The target is an N-acetyltransferase from Reyranella: MIRPPHPHEIDLLPQIENMADLRYRKVGLQCVLDMPPHSIASLEEGWRNSRLLVAVSPLGHPVGFALMKLPGNTAWLDQLSVLDRWQGHGYGSALIDRTGEAARALGYDWLHLSTYRNVPWNAPFYARRGFKELPRGDWPHAFRLQFMQENSHGHPPWRRTIMRRLLSGDR

The starting binder is a nanobody of 117 residues: EVQLVESGGGLVQPGGSLTLSCAASGFTVSIAVPAWYRQAPGKKRELVAFITPEDFKYYMDSVKGRFTISRDNAKNSVYLQMNSLRAEDTAVYYCAAYIQSTSVFSWGQGTLVTVSS

The site centers on a target helix carrying L12, Q15, N18, M19 and L22, a mix of greasy and polar side chains. The nanobody's CDR2 reaches from this helix to target L33 and P37, while CDR3 extends to target H61, L83 and W86. CDR1 and several framework residues also touch the helix.

Every structure and outcome here is computed, so the verdicts reflect a prediction about the interface and no laboratory measurement. Each design is made from the best one so far, the incumbent, and compared with it.

Binder V33, in CDR1, rests against target M19. Would V33M help or hurt the interaction? It is predicted to hurt, and the starting design remains the incumbent. The variant cannot be placed reliably on the target, so its contacts are unknown. Methionine is hydrophobic like valine but longer, and it may need more room than the helix leaves.

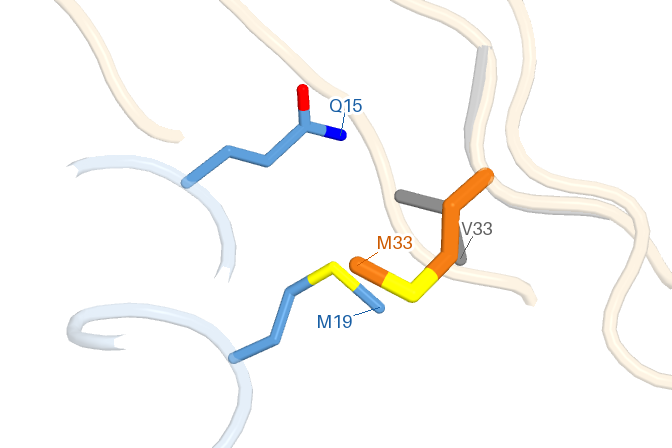
V33M laid onto the earlier pose, with the old side chain in gray, the new one in orange, and target Q15 and M19 in blue. Here and below, any dashes link polar atoms that lie close in one sampled model; the text follows the consensus of the predictions, so the two can differ.

In CDR3, binder Q100 only grazes target R85. Could Q100L boost affinity? No, predicted binding stays about level, and glutamine is kept. L100 makes a backbone hydrogen bond to R85, and binder Y37 gains one to the backbone of target D11. Neither bond uses the leucine side chain, and these extra contacts bring no clear advantage.

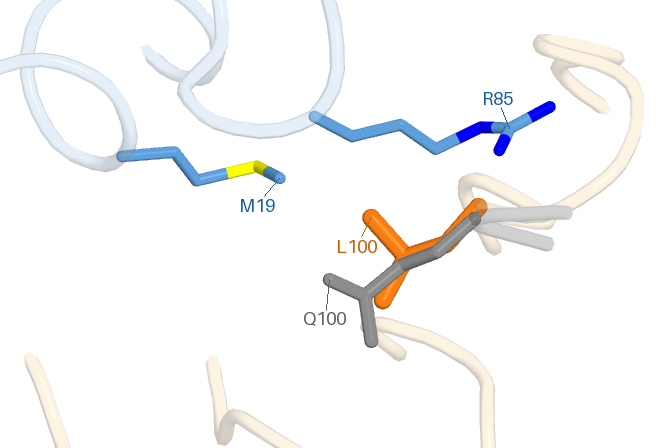
Q100L with target M19 and R85.

Binder Y58, in CDR2, lies against target N18 and P37. How would Y58T change engagement with the target? It weakens the modelled engagement and is dropped. No dependable pose emerges. Threonine keeps a hydroxyl but probably lacks the reach and flat surface that let an aromatic ring cover a proline.

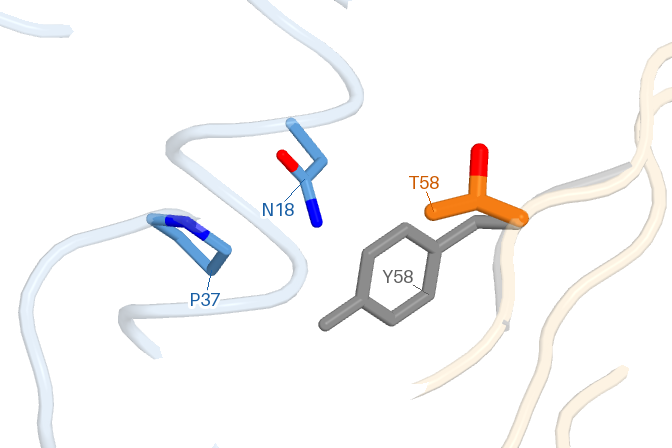
Y58T laid onto the earlier pose, beside target N18 and P37.

Binder A35, in CDR1, makes only light contact with target Q15. Would A35D help or hurt? It hurts in the prediction, which finds no convincing placement, so alanine stays. A plausible reason is that this position is partly enclosed, and a carboxylate there would give up water without gaining a positive partner.

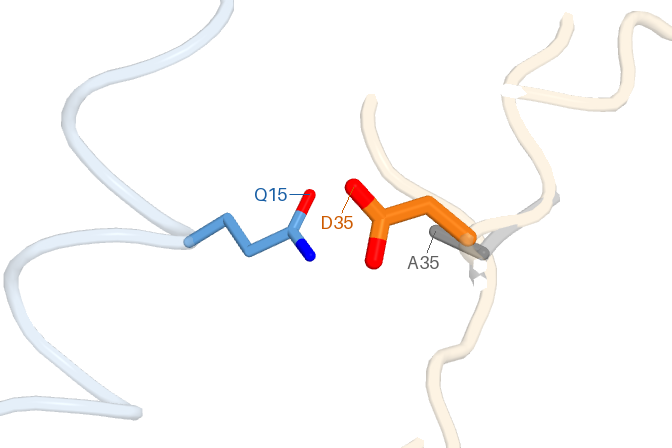
A35D laid onto the earlier pose, beside target Q15.

Binder F50, in CDR2, covers target Q15, N18 and M19, while V104, in CDR3, meets target H61. Could F50L/V104H boost binding? No, the pair is expected to reduce it, and neither substitution is kept. The pose is uncertain. Leucine may cover less of the helix, or histidine may fit poorly where a compact hydrophobic group sat, but this design cannot separate the two effects.

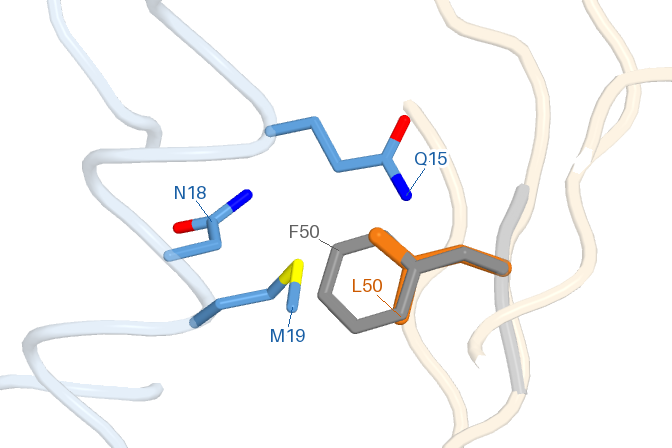
F50L laid onto the earlier pose, with target Q15, N18 and M19.

Binder S101, in CDR3, has no consistent contact with the target. How would S101E change engagement? It strengthens predicted engagement, and this design becomes the incumbent. E101 just brushes target R85, which is too little contact to explain the gain. Attraction between the negative glutamate and the positive arginine could contribute, although no salt bridge appears.

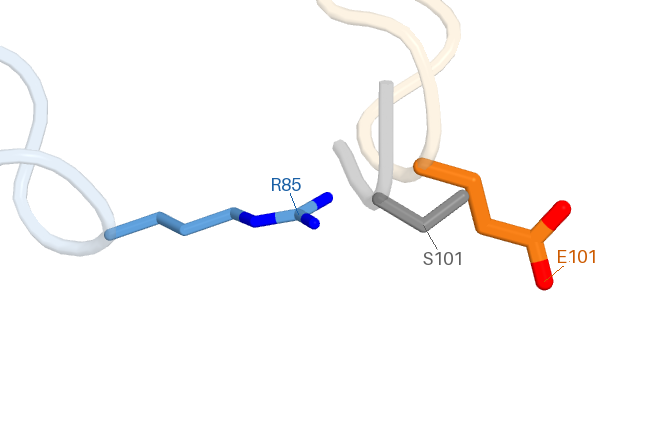
S101E with target R85.

In this incumbent, neighboring binder Q100 makes a backbone hydrogen bond to target R85. Would Q100D help or hurt? It is predicted to hurt badly, leaving no trustworthy pose, and Q100 stays. Since leucine was tolerated here earlier, the trouble may be aspartate's charge, now right beside binder E101, or its effect on the shape of the loop. A nearby arginine does not make every position suitable for an acid.

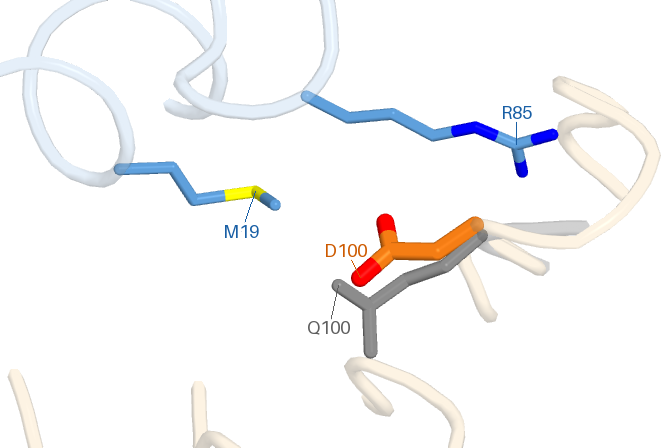
Q100D laid onto the earlier pose, with target M19 and R85.

Binder V33 sits on target M19, and binder E101 lightly touches target R85. Could V33W/E101Y raise affinity? No, computed binding falls, and the incumbent stands. The nanobody adopts a different pose, with W33 against target R144 and M148 and Y101 lacking a steady partner. Tryptophan may be too large for the original spot, in line with the methionine result, but the loss of glutamate could also matter.

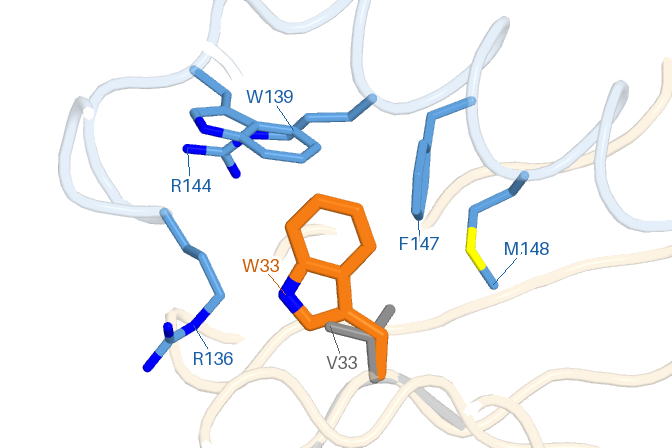
V33W with the old binder laid onto the new pose, near target R136, W139, R144, F147 and M148.

Back in CDR2, binder T52 is only just in reach of target L22. What would T52N do to engagement? It greatly strengthens the modelled interaction and is carried forward alongside S101E. N52 hydrogen bonds to target N18 and packs against both N18 and L22. An amide can donate and accept hydrogen bonds, which probably makes it a good match for the target's own asparagine.

The pose also shifts. In the binder's framework, Y37 now packs against target D11 and hydrogen bonds to its backbone, and R45 bonds to the backbone of target H8. Binder K44, L47 and F50 lose their packing against target E44, Q15 and M19, respectively. The gain may therefore reflect the whole new seating as well as the local bond.

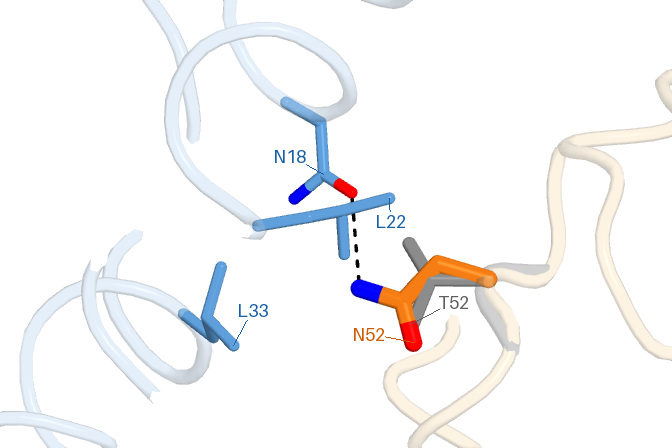
T52N with the old binder laid onto the new pose, near target N18, L22 and L33.

Binder F56, also in CDR2, now lies along target L33, D34, M35 and P37. Would F56K help or hurt? The prediction is that it hurts a great deal, so it is set aside. K56 retains only the contact with D34, and binder Y58 loses its packing against target P37. Lysine near an aspartate might look attractive, but this stretch seems to reward broad coverage by a ring more than an opposite charge.

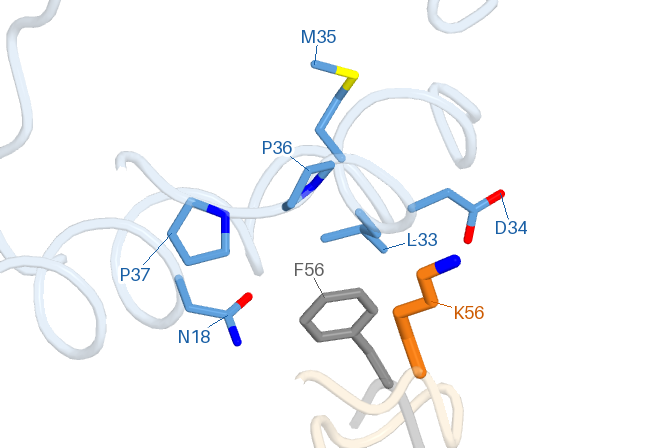
F56K with target N18 and the stretch from L33 to P37.

In the incumbent, binder Y58 still leans on target P37. Could Y58R boost binding? No, expected binding drops sharply, and tyrosine is retained. There is no reliable pose to inspect. With both short threonine and long arginine faring worse, the useful feature is probably the aromatic ring more than length alone.

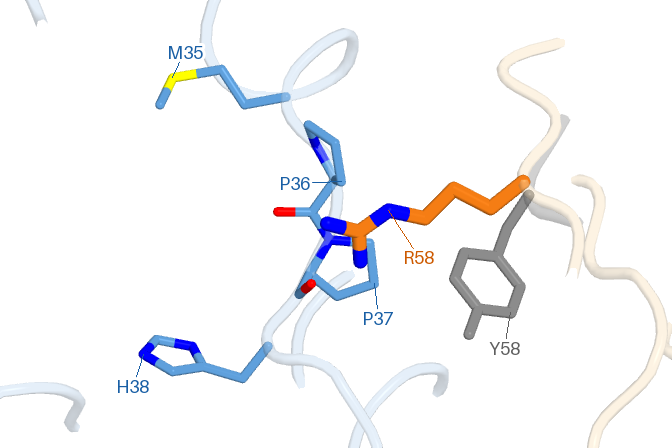
Y58R laid onto the earlier pose, with target M35, P36, P37 and H38.

Binder A35 remains in slight contact with target Q15. How would A35Y alter engagement? It severely weakens predicted engagement and is not kept. The placement is again uncertain. Aspartate and tyrosine differ widely in chemistry, yet both are larger than alanine, which suggests that space is tight here.

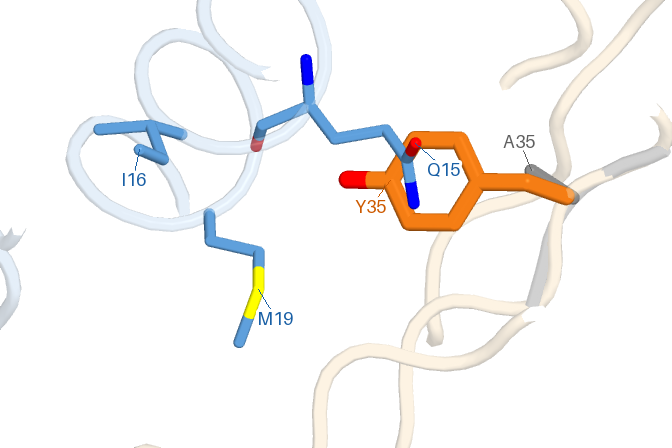
A35Y laid onto the earlier pose, with target Q15, I16 and M19.

Binder F50 now spans target P14, Q15, N18 and P37, and Y98, in CDR3, contacts target M19 and L83. Would F50H/Y98N help or hurt? The pair does heavy damage to the computed interaction, and the incumbent is unchanged. No clear pose results. Both substitutions put smaller, more polar groups against surfaces with considerable nonpolar character, so either or both could be responsible.

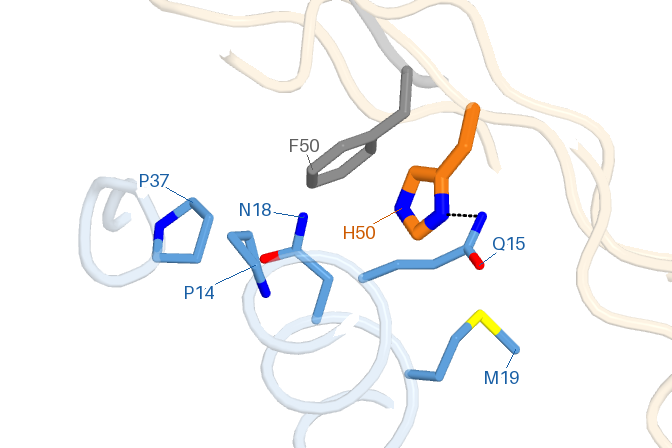
F50H with target P14, Q15, N18, M19 and P37.

Binder F56 covers target L33, D34, M35 and P37, while binder Y98 bridges target M19 and L83. Could F56Y/Y98L boost affinity? Yes, predicted binding improves by a large margin, making this the incumbent. Y56 contacts target D34 through P37, trading L33 for P36. L98 keeps target M19 and L83 and adds Q15 and I16.

Elsewhere in CDR3, S103 gains packing against target L83 while losing its hydrogen bond and packing with target W86, and Q100 loses its backbone bond to target R85. Leucine may nestle against the helix better than a rigid ring, while tyrosine preserves the aromatic face at 56. Neither substitution is tested alone, so the credit belongs to the pair.

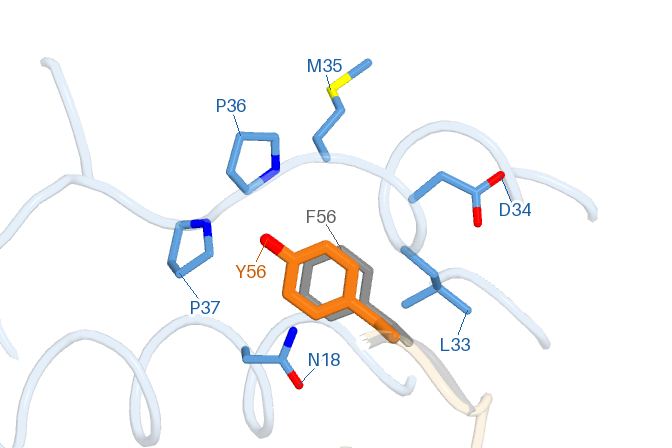
F56Y with target N18, L33, D34, M35, P36 and P37.

Binder S103 now sits against target L83 and R85. How would S103K change engagement? Modelled engagement becomes much weaker, with no settled pose, and serine stays. A long, positive side chain could crowd this target loop, repel R85, or both.

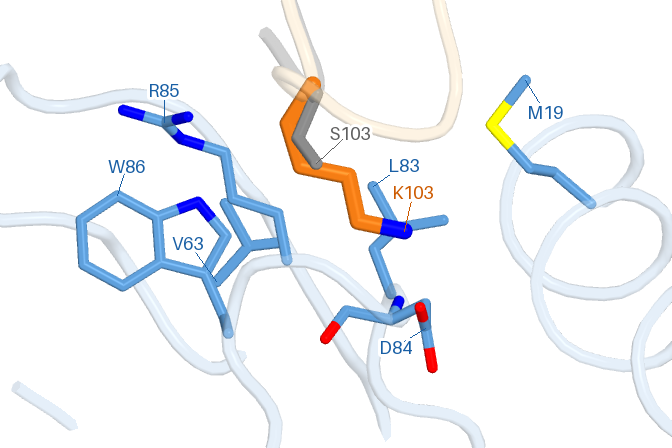
S103K laid onto the earlier pose, with target M19, V63 and L83 through W86.

Binder E101 now makes a backbone hydrogen bond to target R85, close to where binder S103 meets L83 and R85. Would E101R/S103T help or hurt? It is predicted to hurt greatly, and both substitutions are discarded. The nanobody cannot be positioned with confidence. Reversing the charge near R85 is a plausible cause, but threonine's extra methyl group could also disturb a close fit.

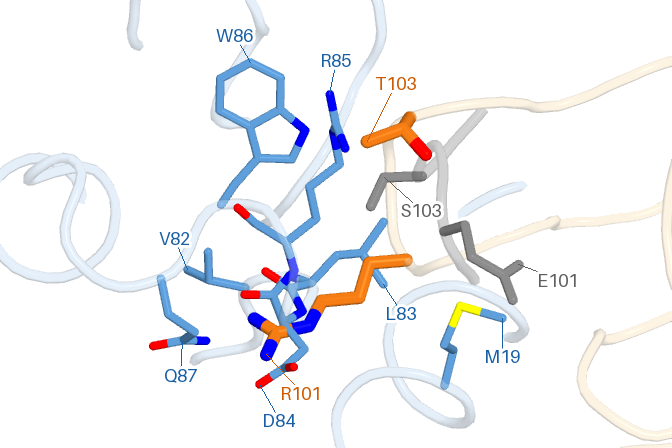
E101R/S103T laid onto the earlier pose, with target M19 and V82 through Q87.

The best design overall carries T52N/F56Y/Y98L/S101E. It ranks far above the start, and its interface is predicted with confidence.

Its sequence is: EVQLVESGGGLVQPGGSLTLSCAASGFTVSIAVPAWYRQAPGKKRELVAFINPEDYKYYMDSVKGRFTISRDNAKNSVYLQMNSLRAEDTAVYYCAALIQETSVFSWGQGTLVTVSS

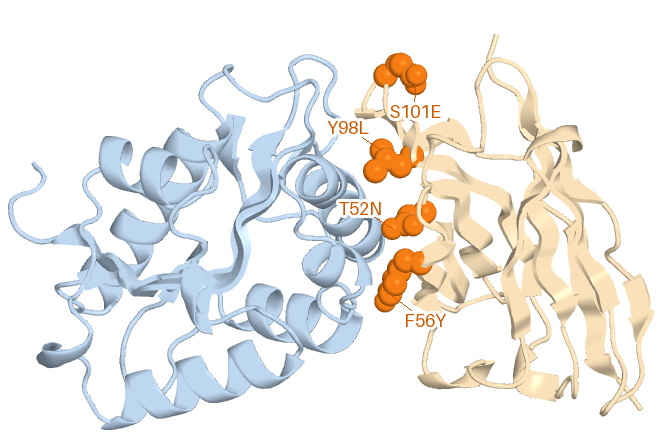
The whole final complex, with the target in pale blue, the binder in pale orange, and side chains that differ from the start as orange spheres.

Against this target, the predictions favor a binder that fits closely over the helix around Q15, N18 and M19. On the binder, that means compact V33, small A35, hydrophobic F50 and L98, and an asparagine at 52 to hydrogen bond with target N18. An aromatic residue at binder 56 covers the target stretch from D34 to P37. Tyrosine is also preferred at binder 58, although it is not among the final contacts. The evidence for F50, for L98 and for tyrosine over phenylalanine at 56 comes only from paired substitutions.

Around that core, the favored CDR3 has an uncharged residue at 100, glutamate at 101 near target R85, and a small serine at 103. The final model also places binder F105 and W107 on target L12, hydrogen bonds binder Y37 to target D11 and Q15, and forms salt bridges from binder K44, R45 and E54 to target E44, D11 and R25, respectively. None of those six binder positions is varied here, so their importance is inferred from contacts alone.

The predictions argue against extra bulk at binder 33 and 35, losing the rings at 56 and 58, aspartate at 100 and lysine at 103. More tentatively, they disfavor small polar replacements at 50 and 98 and a positive charge at 101.